The target was a crossover junction endodeoxyribonuclease from Sulfurihydrogenibium: MIVLSVDPSASKTGYVVADVLEEKVDLLEYGTINLKGKKNHLEILYRELEEKIKNFQVDTVLLETPFYSINAQTLIKLGEVRGVVILLTQIYKLKLFQYTPAEVKISVTGYGRSSKEEVINMVNRLFDLNLDDSDIADALAILYCHTLKRIEV

The starting binder was a nanobody, numbered sequentially along its chain: QVQLVETGGGLVQAGGSLRLSCAASGNISSINLMGWYRQAPGKQRELVAAISSKGLTYYADSVQGRFTISRDNAKNAVYLQMNSLTPEDTAVYFCNAVVRLSPTSPTIKIYWGQGTQVTVSS

Folding the sequences together gives this model.
């Protein structure tokens, strides 16, 4: 299956496109979409992700559920960005899986409240990468969580 | 293909110790990361400890200072020494190995053992 894992953000959205076959994971593309300071950021996000869905023939989308935040304005903006991703899954009839931040962190580090640095470090070891970008690393962590959840059933 | 076989599980009293072993066999020319996960009934599978081919270790917060992971590269084996066990450590423990299949693209394969039961009585 071709999986699009998204770590949505109103400023810089991380993504991973992977071919997942049984226990094999082939990273086809990963990167960030820069939305900072752009008034049409939701349209940019929609069109960028739509292009990946079409070009890679994505059938499955992965998201993290919202993390509770002190800043309500940030949570509202995150909801708008997530809404774009969810809309794409409905338009293209894609499978959608969502995992909590705790589930993702437990999968990657064994602790649901682990630090972002711990997550990045373990993602780099798991995928044999040397990322310092947390948005890409978070999208990879969601992907790894998905691979574990598939074998638990 | 890589095959993983866990041994060393069993029943132990709280405060006791166990040593888990995992041996990898098959096509094992490049295992980048080996580790231990556990799954208790009704809970998700969680990382316990991991060790790279270069000996870099990671421990989950809940086991830090009580568990020690080690690796014998010549035998392609990984070990988990578990000390000061508590009933919360009761789970099926799974060995895993992560292999990079391509030096030119980030393609990995994740291998799992069958699991070994660890039961810690109070």
């Amino acid at each position: 299956m071709i999986v699009l894992s998204v770590d949505p953000s109103a400023s810089k959205t991380g993504y991973v496109v992977a071919d997942v076959l049984e226990e094999k994971v082939d990273l086809l593309e990963y990167g960030t979409i820069n939305l900072k300071g752009k008034k049409n950021h939701l349209e940019i996000l929609y069109r960028e992700l739509e292009e990946k869905i079409k070009n890679f023939q994505v059938d499955t989308v992965l998201l993290e559920t919202p993390f509770y935040s002190i800043n309500a304005q940030t949570l509202i903006k995150l909801g708008e960005v997530r809404g774009v991703v969810i809309l794409l899954t409905q338009i293209y009839k894609l499978k959608l899986f969502q995992y909590t931040p705790a589930e993702v962190k437990i999968s990657v580090t064994g602790y649901g409240r682990s630090s972002k640095e711990e997550v990045i470090n373990m993602v780099n070891r798991l995928f044999d990468l040397n990322l310092d970008d947390s948005d890409i690393a978070d999208a990879l962590a969601i992907l790894y969580c998905h691979t574990l959840k598939r074998i638990e059933v | 293909q890589v095959q993983l076989v866990e041994t060393g599980g069993g029943l132990v009293q709280a405060g006791g110790s166990l040593r888990l072993s995992c041996a990898a066999s098959g096509n094992i020319s490049s295992i980048n990361l080996m580790g231990w996960y556990r799954q208790a009934p009704g809970k998700q599978r969680e990382l316990v400890a991991a060790i790279s081919s270069k000996g870099l270790t990671y421990y989950a917060d809940s086991v830090q200072g009580r568990f020690t992971i080690s690796r014998d590269n010549a035998k392609n084996a990984v070990y988990l020494q578990m000390n000061s066990l508590t009933p919360e450590d009761t789970a099926v423990y799974f060995c895993n190995a992560v292999v990079r299949l391509s030096p030119t693209s980030p393609t990995i394969k994740i291998y799992w053992g069958q699991g070994t039961q660890v039961t810690v009585s109070s």

All structures and binding changes described here were computed, not measured.

The first step, L101A/Y111F, altered the binder's CDR3, where Leu101 rested against target Lys24 and Tyr111 grazed target Glu23. Against the starting design, the initial reference, it likely lost on binding. Phe111 settled against Glu23, but Ala101 made no lasting contact, and binder Thr57 lost its backbone hydrogen bond to target Arg125. These losses may have outweighed the gain.

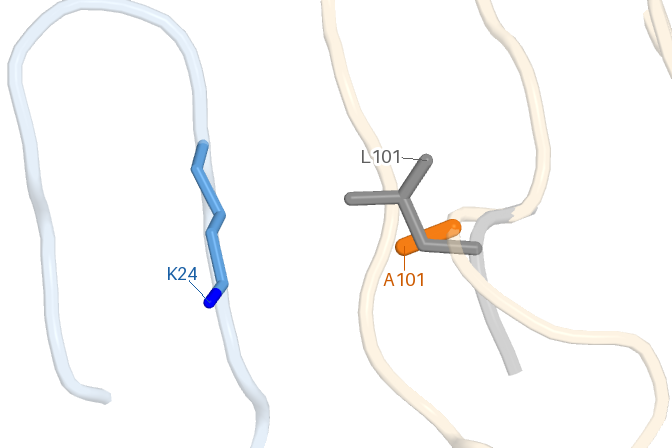
L101A beside target Lys24, with the old side chain gray, the new one orange and the target blue. These views use one predicted model apiece and draw its polar contacts as dashes; the text counts only contacts that most of the models share.

T57D/V98A/I110S replaced Thr57 along with Val98, which touched target Leu126, and Ile110, which met target Tyr144 and paired backbones with Glu23. Predicted binding strength shrank sharply, and the variant could not be placed reliably. Stripping hydrophobic surface from CDR3 was a plausible cause.

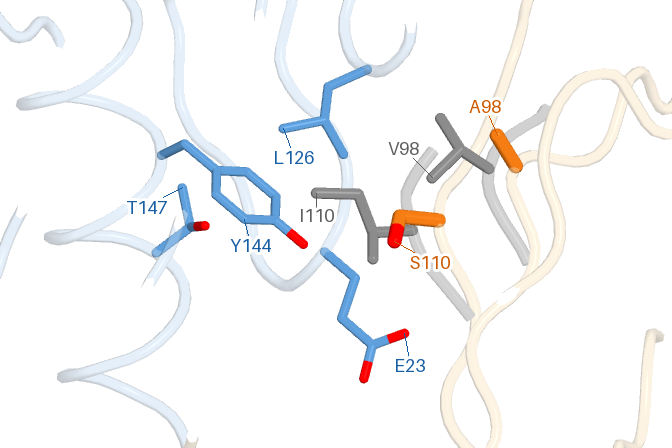
I110S and V98A, overlaid on the reference pose, near target Glu23, Leu126 and Tyr144.

Y58F/L101K changed Leu101, beside target Lys24, and CDR2's Tyr58, which touched target Thr109 and Met122 and hydrogen-bonded to the Thr109 backbone. Versus the reference, it was predicted to bind far worse. Phe58, lacking the hydroxyl, kept only Met122, and neither Lys101 nor binder Thr107 held onto Lys24. Both the missing bond and repulsion between the lysines may have contributed.

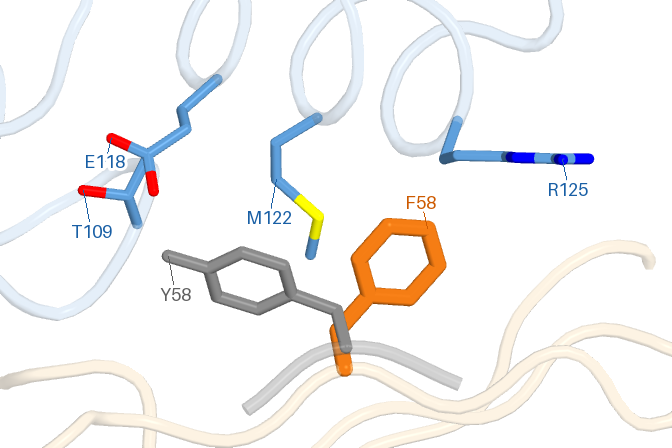
Y58F with target Thr109, Glu118, Met122 and Arg125.

N32S/A50T involved Asn32 in CDR1 and Ala50 in CDR2, which only brushed target Asp128 and Met122, respectively. Computed affinity stayed near baseline, and the reference was retained. Ser32 had no stable partner and Thr50 remained marginal, although binder Leu56 gained contact with target Arg125. Apparently neither original side chain contributed much.

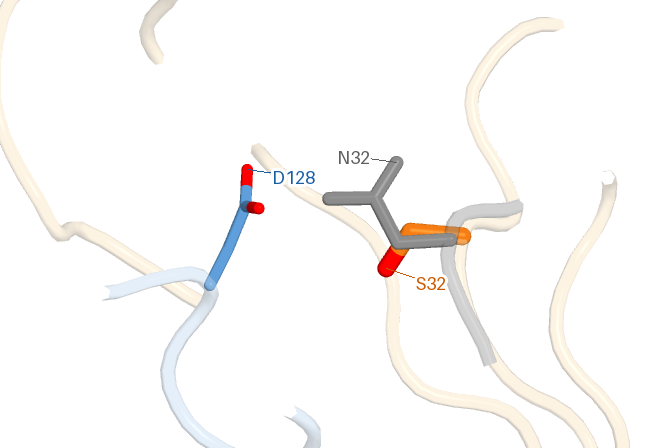
N32S beside target Asp128.

L101F/Y111R revisited the CDR3 residues next to target Lys24 and Glu23. Against the reference, it likely lost heavily on binding. No dependable pose emerged, so contacts could not explain the result, even though arginine might have seemed a natural partner for Glu23.

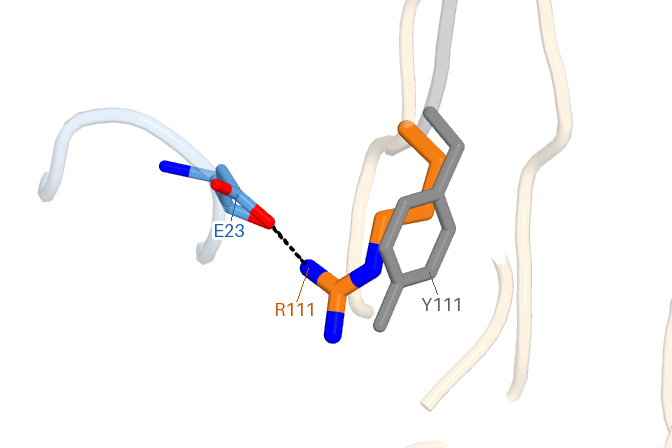
Y111R beside target Glu23.

L33F/Y58H/I108T changed CDR1's Leu33, which lay on target Arg125 and Leu126; Tyr58, on target Thr109 and Met122; and CDR3's Ile108, on target Val25 and Phe127. Modelled binding strength fell steeply, leaving the arrangement of the complex uncertain. A small, polar threonine may have suited the hydrophobic surroundings of position 108 poorly, but this step did not separate the edits.

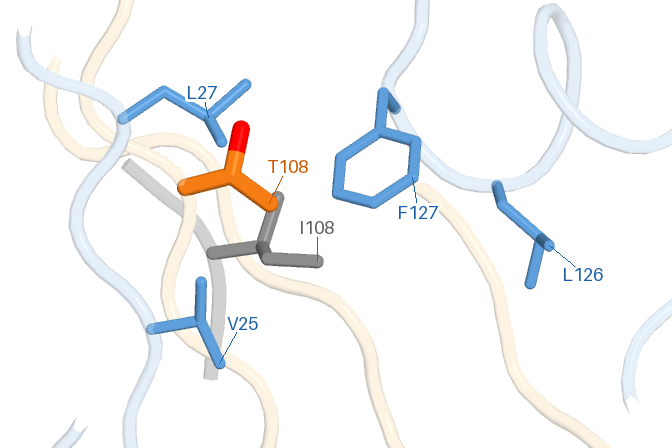
I108T among target Val25, Leu27, Leu126 and Phe127.

N32H/P106V/K109E replaced Asn32, at the edge of target Asp128, and CDR3's Pro106 and Lys109, which leaned on target Leu27 and Lys24, respectively. The variant was predicted to bind far better and became the reference. His32 hydrogen-bonded to the target's Arg125 backbone and packed against Asp128. Val106 kept the backbone pairing with Leu27 while also reaching target Phe127 and Leu129, and Glu109 touched target Glu23 and Lys24. Binder Tyr111 closed on Glu23, while Leu101 left Lys24. The added bond, wider hydrophobic contact and removal of a positive charge beside Lys24 could each have helped.

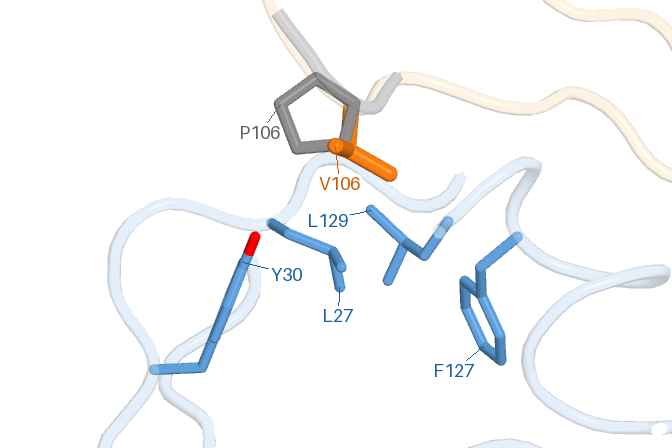
P106V with target Leu27, Tyr30, Phe127 and Leu129.

V98Y/E109R altered Val98, now only skimming target Leu126, and the new Glu109, beside target Glu23 and Lys24. With the updated reference as the baseline, it greatly lowered predicted affinity. No trustworthy placement was found. Tyrosine may have been too bulky, or arginine may have been repelled by Lys24.

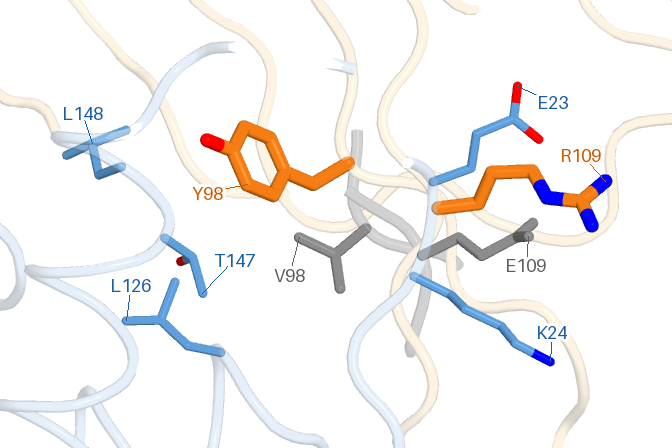
E109R and V98Y near target Glu23, Lys24 and Leu126.

L56R/T57D/R100H changed Leu56, which grazed target Arg125; Thr57, whose backbone bonded to it; and CDR3's Arg100, which formed a salt bridge and hydrogen bond with target Asp128. It likely tied with the reference on binding and was not kept. Asp57 preserved the backbone bond, while Arg56 brought like charge near Arg125. His100 touched Asp128 and bonded to the target's Leu126 backbone, and binder Ile108 regained packing with target Val25, but His32 lost its Arg125 and Asp128 contacts. Gains and losses seemingly cancelled.

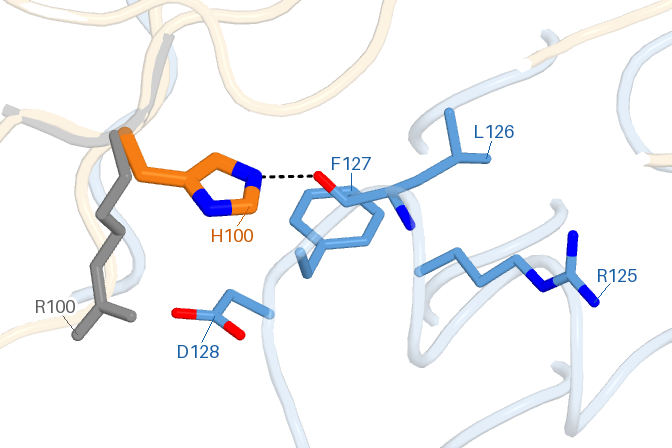
R100H alongside target Arg125 through Asp128.

L33F/T107Y/E109L replaced Leu33, on target Arg125 and Leu126; Thr107, which touched target Lys24 and hydrogen-bonded to Asp26; and Glu109, on target Glu23 and Lys24. The expected strength of binding shrank greatly. Phe33 added target Met122 and Leu109 kept the same neighbours, but Tyr107 lacked the hydrogen bond and Val106 slipped off target Phe127. Bulk at 107 or the lost charge at 109 may have been responsible.

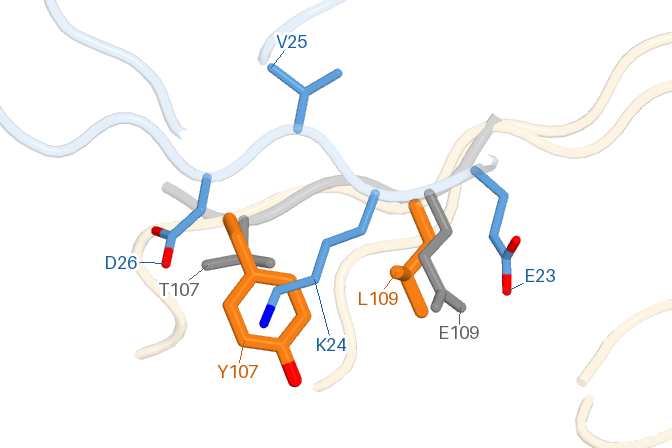
T107Y and E109L alongside target Glu23 through Asp26.

T107H/I108W changed Thr107, on target Lys24 and Asp26, and Ile108, which touched target Phe127 and paired backbones with Val25. Versus the reference, it was modelled as binding far worse, with no well-defined pose. Large rings might have disrupted the close pairing of CDR3 with the target strand.

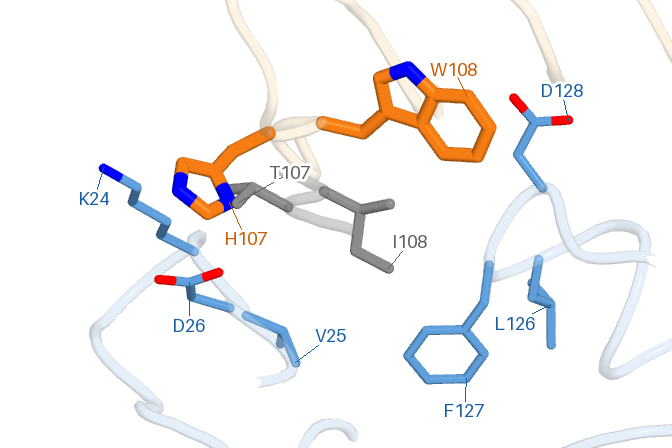
I108W and T107H, superimposed on the reference pose, near target Val25, Asp26 and Phe127.

R100S/I110N exchanged Arg100, salt-bridged to target Asp128, and Ile110, seated against target Tyr144. Relative to the reference, it lowered computed affinity drastically, and its contacts could not be assigned. Because the salt bridge had earlier been surrendered without net cost, suspicion fell more on the polar residue at 110.

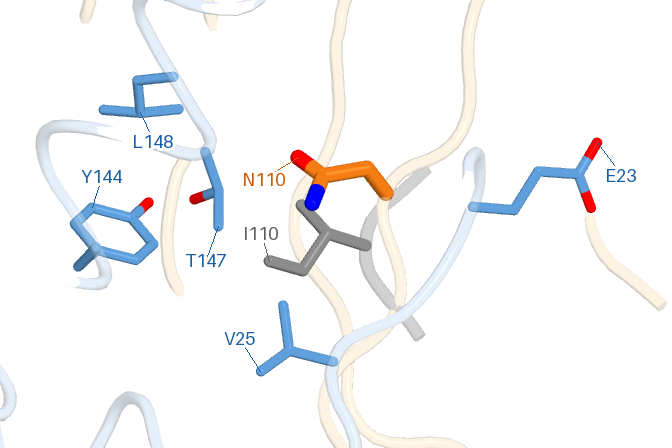
I110N near target Glu23, Val25 and Tyr144.

L33F/Y58H returned to Leu33, on target Arg125 and Leu126, and Tyr58, on target Thr109 and Met122. The pair likely won on binding and became the reference. Phe33 extended to Met122, and His58 preserved tyrosine's contacts, including the bond to the Thr109 backbone. Binder Ile108 and Ile110 picked up target Val25 and Thr147, respectively, although Val106 lost target Phe127. Fuller packing probably helped. The result also implicated I108T in the earlier loss involving this pair, albeit on a different background.

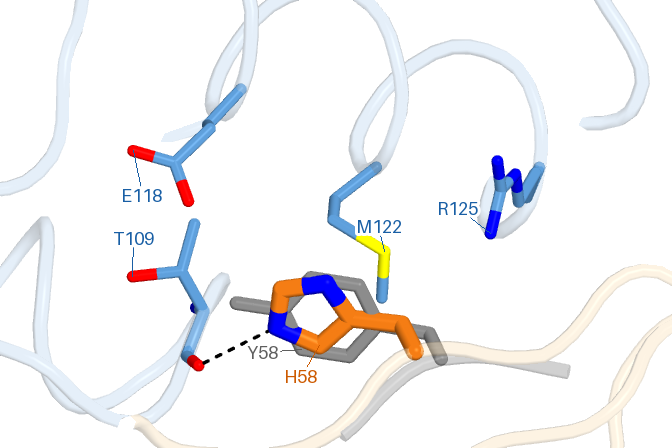
Y58H with target Thr109, Glu118, Met122 and Arg125.

N96Y/Y111I altered CDR3's Asn96, which scarcely reached target Tyr144, and Tyr111, which lay against target Glu23. Predicted binding strength dropped sharply. Without a credible pose the cause remained unclear, though crowding by Tyr96 was possible.

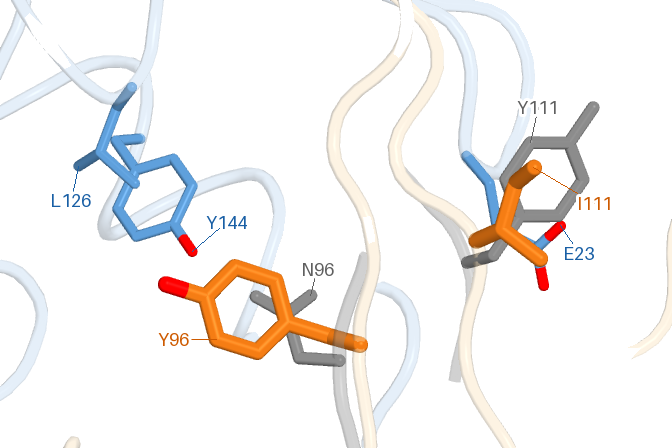
Y111I and N96Y near target Glu23, Leu126 and Tyr144.

S105K/T107V changed CDR3's Ser105, which had no persistent target contact, and Thr107, hydrogen-bonded to target Asp26. The variant was predicted to bind better than the reference and replaced it. Lys105 remained free, while Val107 gave up the bond but packed against target Lys24 and Asp26. Valine's compact, branched shape may have suited strand pairing, although a longer-range contribution from the lysine could not be excluded.

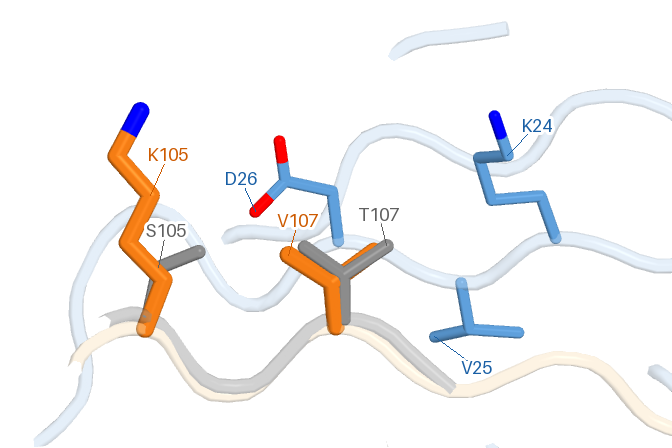
T107V and S105K with target Lys24, Val25 and Asp26.

V98Y/R100N/I110V replaced Val98, on target Leu126; Arg100, paired with target Asp128; and Ile110, on target Tyr144 and Thr147. With the reference as the baseline, it lowered expected affinity severely and yielded no convincing complex. Crowding at 98, the missing charge at 100 and reduced packing at 110 were all candidate causes.

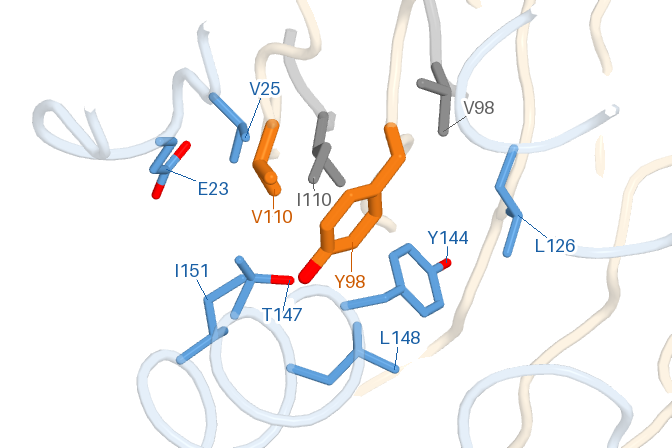
I110V and V98Y near target Leu126, Tyr144 and Thr147.

The best design overall carried N32H/L33F/Y58H/S105K/P106V/T107V/K109E and was predicted to bind far better than the start: QVQLVETGGGLVQAGGSLRLSCAASGNISSIHFMGWYRQAPGKQRELVAAISSKGLTHYADSVQGRFTISRDNAKNAVYLQMNSLTPEDTAVYFCNAVVRLSPTKVVIEIYWGQGTQVTVSS

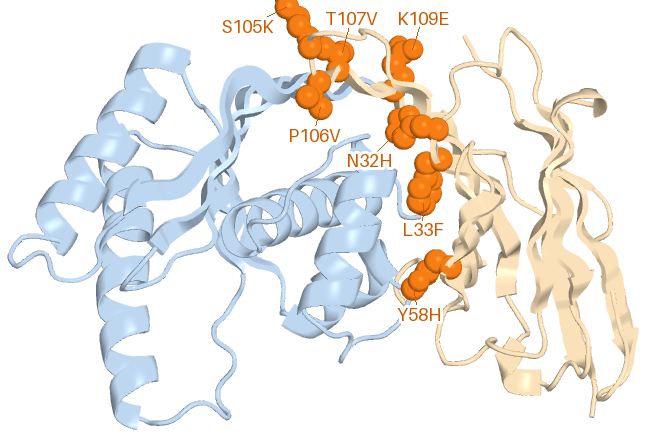
The final complex, with the target pale blue, the binder pale orange and the changed side chains as orange spheres.

The predictions favored a CDR3 whose backbone at 106, 108 and 110 paired with target Leu27, Val25 and Glu23. Branched hydrophobic side chains suited this stretch: valine at 106 and 107, and isoleucine at 108 and 110, with glutamate at 109 beside target Lys24. Around target Met122 through Asp128, they favored binder His32, Phe33 and a compact Val98, along with hydrogen-bonding side chains at 58 and 100. The unedited framework residues Tyr37, Gln44, Arg45, Leu47 and Trp112 carried much of the remaining interface, largely against target helices.

The predictions disfavored variants with polar residues at binder 108 or 110, large rings at 96, 98, 107 or 108, phenylalanine at 58, or replacements of Leu101, Glu109 or Tyr111. Because every step combined edits, these preferences remained inferences about individual positions.